Engineer: The target is a bacterial serine/threonine protein kinase: MSKDSAQSRCPGCGLVMPAGNAIPYTGYFNASAECWSVFTEVAGREFSNAILFGQVHQLSVDAYAVQHAGGRHPDKSVDIHLAGLCLILDRGVAPTAVAPRLQALASAISDWPHLEPPAIAWRQTIFDVAVADDHIAAVREWSAGVWEAWSPQRDRVTALLRALD

The starting minibinder is: MKKSRKRQIIQIAADFSYWIGVIASSDNDEEVEKAYKKLENSPAYKEFMKMVEDDDEDDIEEDFDLLRELAKSLYPPQ

Predicted complex (target, then binder):
């Protein structure tokens, strides 16, 4: 008798969770309601702790967004969040300094290319952040893995960022 | 473990934060009108309003500021 073993699989990251009473998700990230619920727990921690927020919130959002590309997720949103990862992880921009650059990028570009998402089995998801003892280290490890998976698109992301030159 | 009020607000309200972001930032009256209708019909929004119904106006405004900040981080302007 395994009726209570019903599970959901997140269409973006593949996270498997018990199917249940997650608050319905109606946004455009390519995520299950259960996966989104884990993300909102992580975001809630970051909003509740100024050190966490300043150190990693931008990374958490950017990595989550691009790990949940596809479906209804608009190209502009995927491209902007990839640019955020590039700024932080490749260019060493402080996470708190990223938002103004992404706003400038959004104003400078009118044609947002479709960047093909990685076709891989993800090794880490937002769940690994949620259960980690060291939140900052977990976000940085997970986001780095997400950015590495997008490496075939790195030159195109770099080309978008030239609009800020 | 006891969650802070901010964590509780983010968890229940993140689903409708997109529409909060549209209302806060869009110059398009039709988009804003659609966002209000989507918000009014959101079960999560109705639950959030019950959660805050006894709070004073300053506390409620702080909660909406939090949701606008979340929306700003998640959703590009448009």
């Amino acid at each position: 008798m395994s009726k209570d073993s019903a599970q959901s699989r997140c269409p973006g990251c593949g996270l498997v969770m018990p199917a249940g009473n997650a608050i319905p998700y109606t946004g455009y990230f390519n995520a299950s309601a259960e996966c989104w619920s884990v993300f909102t727990e992580v975001a809630g921690r970051e909003f509740s702790n100024a050190i966490l927020f300043g150190q990693v919130h931008q990374l958490s959002v950017d990595a989550y967004a691009v790990q949940h590309a596809g479906g209804r997720h608009p190209d502009k949103s995927v491209d902007i969040h990839l640019a955020g990862l590039c700024l932080i992880l490749d260019r060493g921009v402080a996470p708190t300094a990223v938002a103004p650059r992404l706003q400038a990028l959004a104003s400078a570009i009118s044609d947002w290319p479709h960047l093909e998402p990685p076709a891989i089995a993800w090794r880490q998801t937002i769940f690994d952040v949620a259960v980690a003892d060291d939140h900052i280290a977990a976000v940085r490890e997970w986001s780095a893995g997400v950015w590495e998976a997008w490496s075939p698109q790195r030159d195109r992301v770099t080309a978008l960022l030239r609009a800020l030159d | 473990m006891k969650k802070s009020r901010k964590r509780q607000i983010i968890q229940i309200a993140a689903d409708f934060s997109y529409w909060i972001g549209v209302i806060a930032s869009s110059d398009n009256d039709e988009e804003v009108e659609k966002a209000y209708k989507k918000l009014e019909n959101s079960p999560a929004y109705k639950e959030f309003m019950k959660m805050v119904e006894d709070d004073d106006e300053d506390d409620i405004e702080e909660d909406f500021d939090l949701l606008r900040e979340l929306a700003k981080s998640l959703y590009p302007p448009q």

Analyst: All the structures and binding outcomes here are computed predictions, not measurements.

Engineer: Does the binder bind the target better with D15H?

Analyst: Yes, it is predicted to bind far better. In binder helix 1, D15 lies against target Y25 and hydrogen-bonds to T26. Histidine instead meets target I23 and T40, while its backbone bonds to T26. A largely neutral ring may suit this uncharged patch better than a carboxylate does. Binder R7 loses its salt bridge to target E41, but this mutant still becomes the baseline.

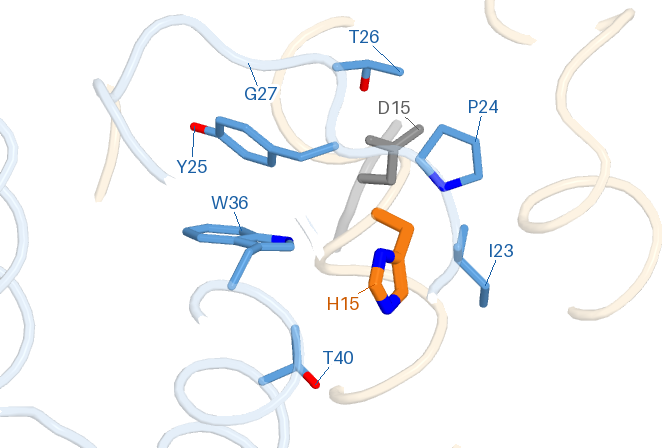
D15H, with the old side chain gray, the new one orange, and target residues including I23, Y25, T26 and T40 blue. Here and below, any dashes link polar atoms that lie close in one sampled model; only those that persist from model to model count as bonds in the text.

Engineer: Consider Y75F. Does it raise, lower, or preserve binding?

Analyst: It lowers predicted binding. Y75, in the loop after binder helix 4, rests against target Y28 and F29 and hydrogen-bonds to Y25. Phenylalanine keeps both aromatic neighbors but loses the bond, which suggests the hydroxyl matters.

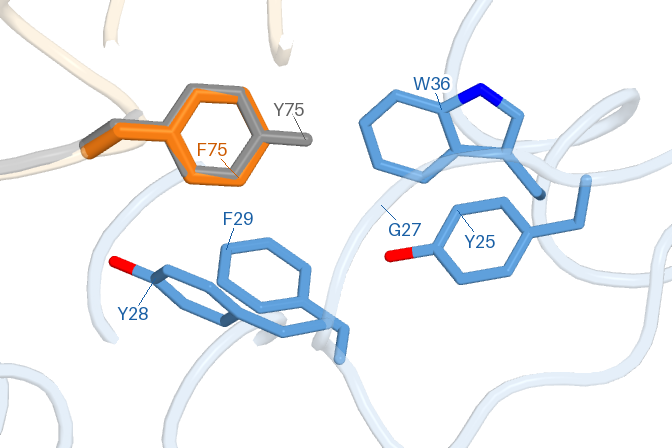
Y75F beside target Y25, Y28 and F29.

Engineer: Suppose L66I is introduced. What happens to binding?

Analyst: It is expected to weaken. L66, in binder helix 4, only grazes target F47, while isoleucine makes fuller contact, so the contacts don't explain the loss. Branching next to the backbone may suit the helix less well.

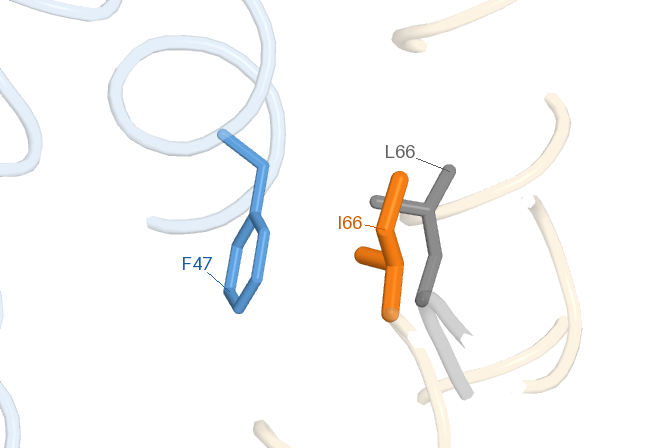
L66I beside target F47.

Engineer: Is L70R an improvement or a regression over the baseline?

Analyst: A large regression in predicted binding. L70, also in helix 4, sits against target F47. With arginine, the binder has no reliable placement, so the new contacts are unknown. A charged group is probably a poor replacement for leucine against that nonpolar ring.

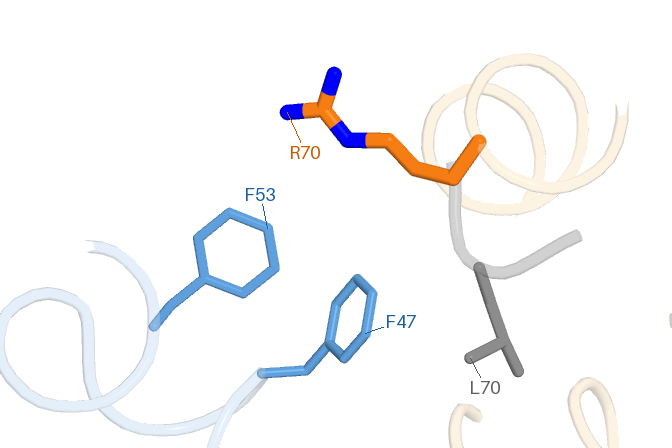
L70R laid onto the baseline pose, with target F47 and F53.

Engineer: If we swap in P76V, does the binder hold on any differently?

Analyst: Yes, its modelled hold is weaker. P76, in the binder's terminal loop, touches target S77 and I80. Valine keeps both, reaches target K76 and gains a backbone hydrogen bond to Y28, while binder Q78 meets target P74. The added contacts don't account for the decline; losing proline's rigidity may.

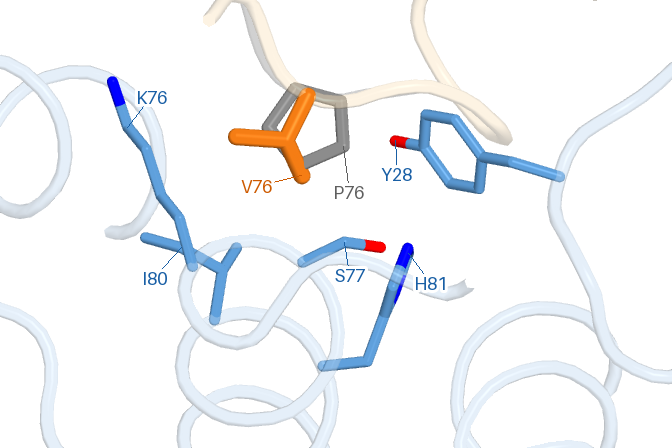
P76V among target Y28, K76, S77 and I80.

Engineer: Before I put P76A on the order sheet, does it hurt binding?

Analyst: Yes, predicted binding suffers. Alanine keeps target S77 but no longer reaches I80. Since valine retains I80 and also fares worse, the likelier common cause is that neither constrains the loop as the proline ring does.

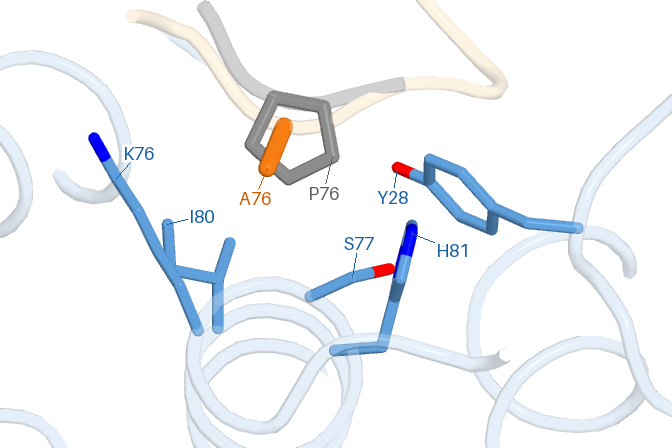
P76A near target S77 and I80.

Engineer: Does the binder bind better with K3P?

Analyst: Yes, the prediction is better. Near the start of binder helix 1, lysine and proline both touch target S48. Farther along, binder A14 gains a backbone hydrogen bond to target W36. Proline is often comfortable in a helix's first turn and may help seat this one. The baseline now carries D15H and K3P.

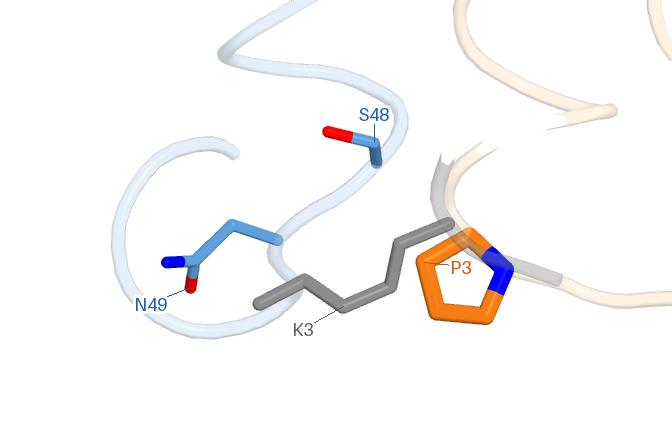
K3P beside target S48 and N49.

Engineer: Consider Q11R. Does it raise, lower, or preserve binding?

Analyst: It preserves predicted binding. Q11, in helix 1, lies against target E41, and arginine adds a salt bridge to that contact. Pairing charges means stripping away some of their water, which may cancel the benefit. The baseline keeps Q11.

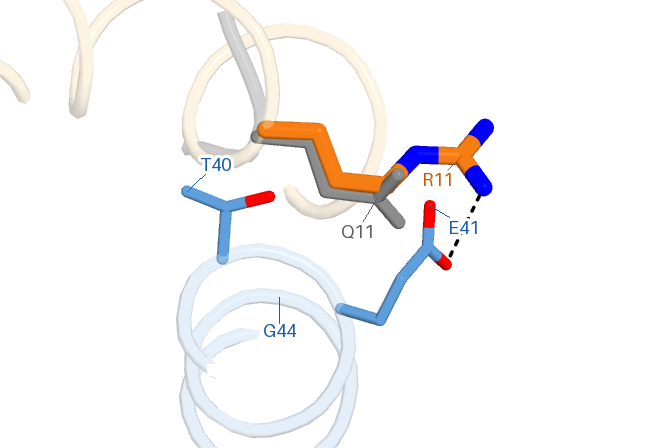
Q11R with target T40, E41 and G44.

Engineer: Suppose F16M goes in. What happens to binding?

Analyst: It is predicted to weaken. Neither residue at this helix 1 position touches the target consistently. Binder Q11 gains contact with target T40, while binder A14 loses its bond to target W36. The effect looks indirect, perhaps because phenylalanine supports the binder's own fold.

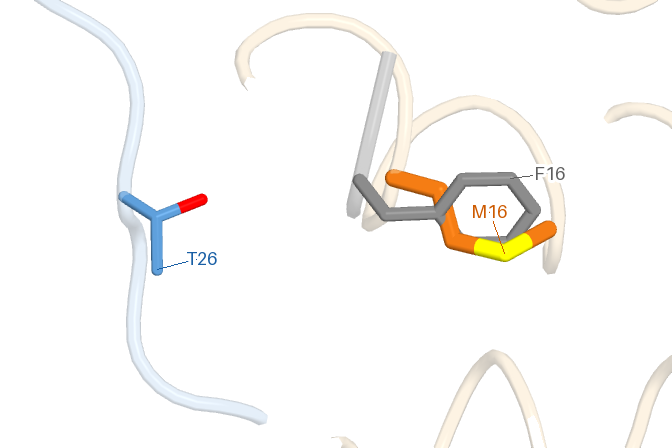
F16M with target T26.

Engineer: Against the current baseline, is L66I an improvement or a regression?

Analyst: A predicted regression again. This time both leucine and isoleucine merely brush target F47, and binder A14 loses its bond to target W36. A decline in both backgrounds suggests that helix 4 prefers leucine's shape here, however closely F47 is approached.

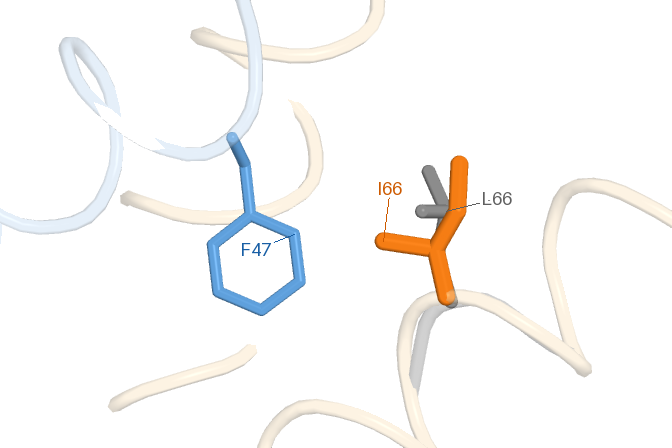
L66I and target F47.

Engineer: If we swap in R7L, does the hold change?

Analyst: Yes, the predicted hold is much weaker. R7, in helix 1, lies against target G44 and R45, despite sharing R45's charge. Leucine keeps both contacts. The backbones of binder L7 and P3 bond to target S48, and binder Q11 meets target T40, but binder A14 loses its bond to target W36. Those changes hardly explain so large a drop; removing a positive charge near target E41 might.

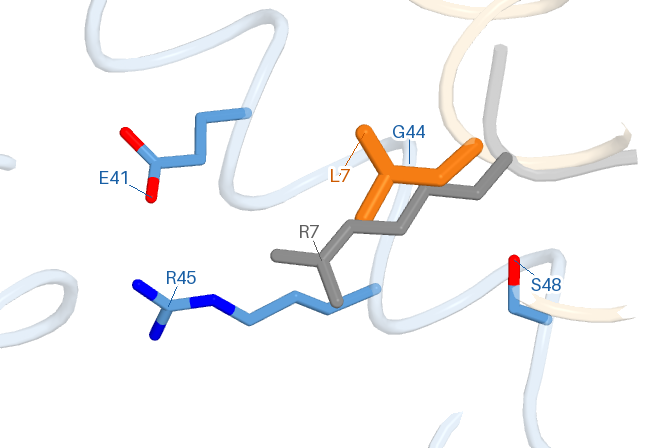
R7L among target E41, G44, R45 and S48.

Engineer: Before I order D27K, does it hurt binding?

Analyst: No, it is computed to be essentially neutral. Neither aspartate nor lysine in this binder loop makes lasting contact with the target, which probably explains why reversing the charge matters so little. D27 stays.

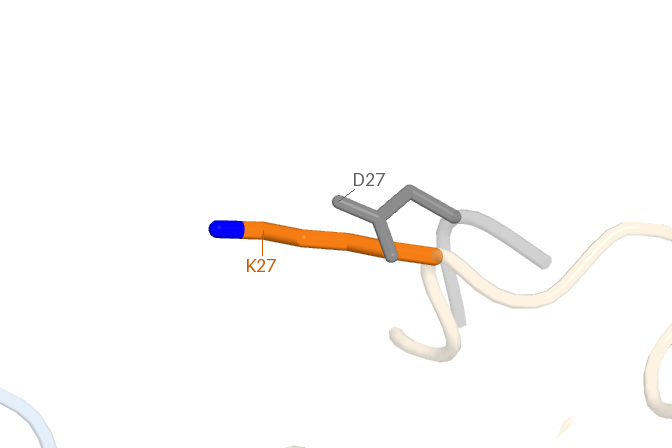
D27K, with no target residue close enough to draw.

Engineer: Does the binder bind better with Y75E?

Analyst: No, it is predicted to bind far worse. Glutamate touches and hydrogen-bonds to target Y28 but gives up Y25 and F29. Neighboring binder L74 also loses target F29 and its bond to H81. New contacts from binder S73 to target H57, and binder P77 to target I80 and Q103, don't compensate. This aromatic patch seems to want a ring.

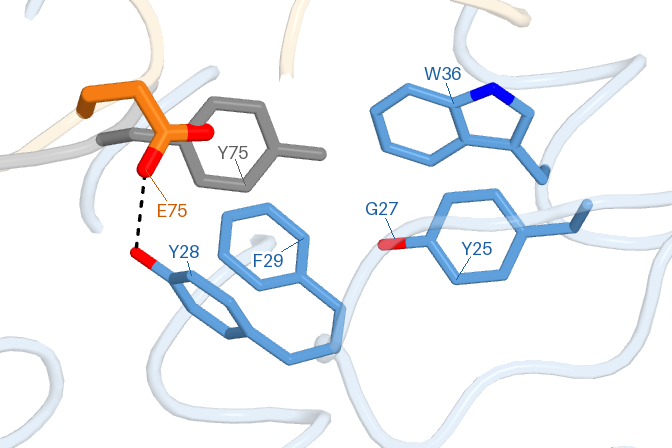
Y75E near target Y25, Y28 and F29.

Engineer: Consider Y75L. Does it raise, lower, or preserve binding?

Analyst: It sharply lowers predicted binding. Leucine keeps only target Y28. Binder K6 loses target F47, and binder H15 trades its bond to target T26 for contact with T40, while binder W19 and S73 gain bonds to target T26 and H57, respectively. Hydrophobicity alone appears insufficient: phenylalanine, which still reaches target F29, costs less.

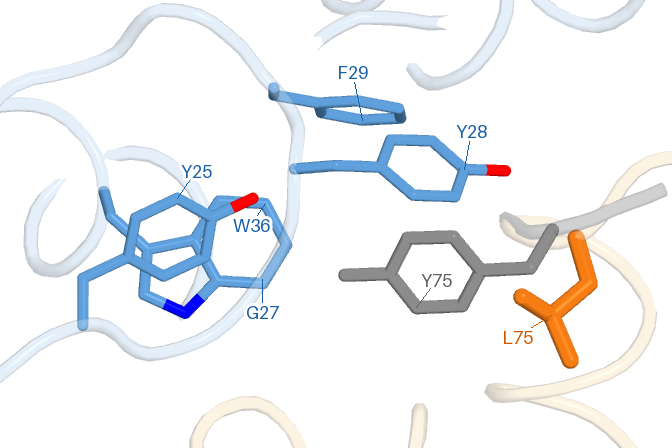
Y75L with target Y25, Y28 and F29.

Engineer: Suppose R7K is introduced. What happens to binding?

Analyst: Little change is expected. Lysine keeps target G44, leaves R45 and forms a salt bridge with E41. Binder Q11 also bonds to target E41 and touches T40. Set beside the leucine mutant, this suggests that positive charge matters more than the exact contacts. The baseline keeps R7.

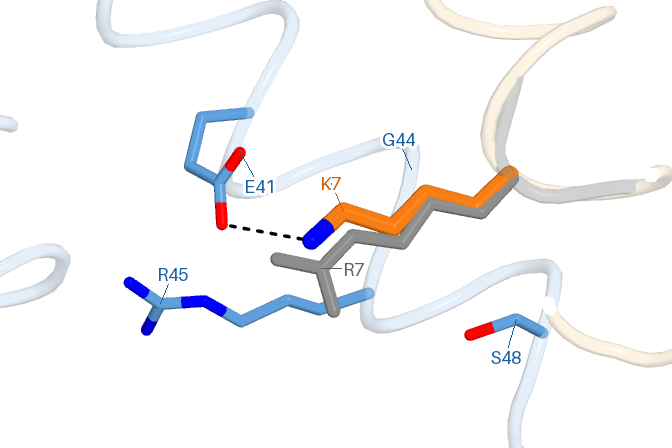
R7K among target E41, G44 and R45.

Engineer: Is L74P an improvement or a regression?

Analyst: A severe regression in modelled binding. L74, at the end of helix 4, nestles among target F29, W36, F39 and V61, and its backbone bonds to H81. The proline mutant cannot be placed with confidence. It probably both underfills that hydrophobic pocket and distorts the helix.

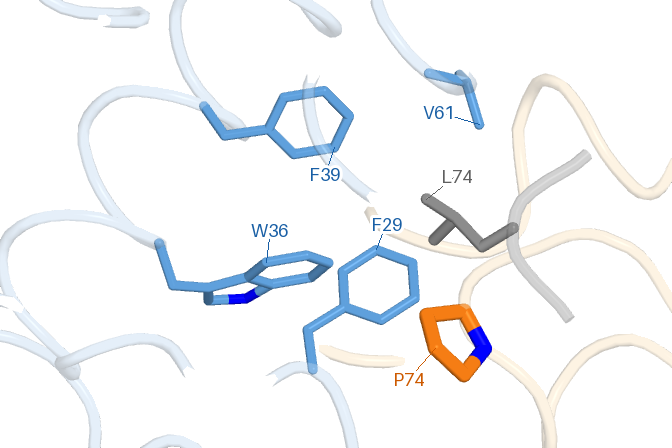
L74P with target F29, W36, F39 and V61.

Engineer: If we swap in K72L, does the binder hold on any differently?

Analyst: Not really; the predicted hold is about the same. K72, in helix 4, only skims target Q103, and leucine has no consistent partner, so there seems to be little to lose. The swap is not kept.

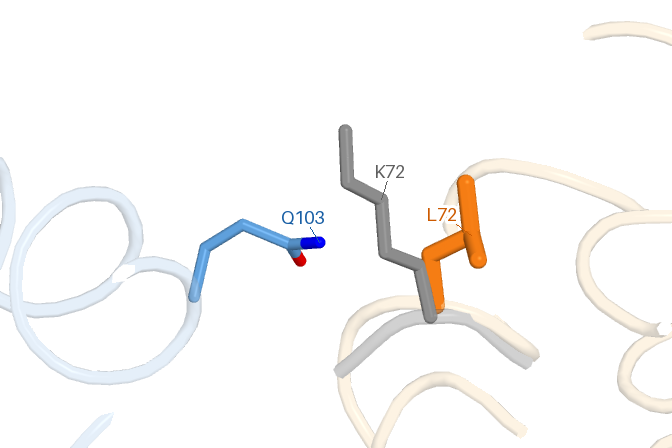
K72L near target Q103.

Engineer: Which design comes out best overall?

Analyst: The one carrying D15H and K3P. It is predicted to bind far better than the start, with a confidently modelled interface: MKPSRKRQIIQIAAHFSYWIGVIASSDNDEEVEKAYKKLENSPAYKEFMKMVEDDDEDDIEEDFDLLRELAKSLYPPQ

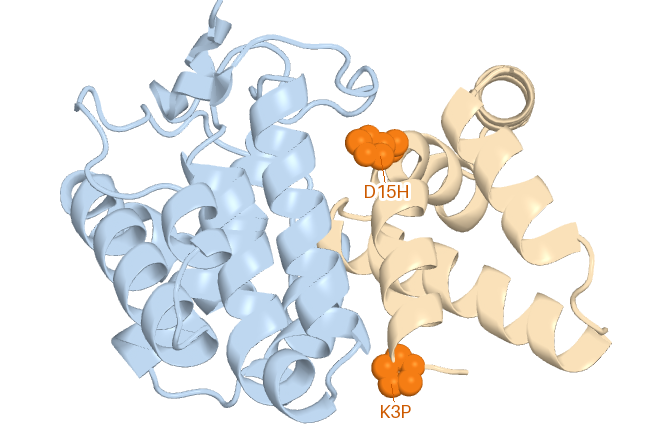
The whole complex, with the target pale blue, the binder pale orange, and the D15H and K3P side chains as orange spheres.

Engineer: What does this target want from a binder?

Analyst: The predictions favor nonpolar anchors on two helices. Binder L74 fills the target pocket of F29, W36, F39 and V61, and binder L70 covers target F47. Binder I10, A14 and Y18 meet target F47, W36 and Y28, respectively, though no swap tests them. In the terminal loop, position 75 does best with tyrosine's ring and hydroxyl, and position 76 with proline.

On helix 1, they favor histidine over aspartate at 15, proline at 3, and arginine or lysine at 7. Binder F16 and L66 are worth keeping despite little or no target contact, while positions 11, 27 and 72 tolerate the swaps tried.

They argue most strongly against arginine at 70, proline at 74, leucine at 7, and removing the ring at 75. Extra contacts alone, even a salt bridge, are no assurance of better predicted binding.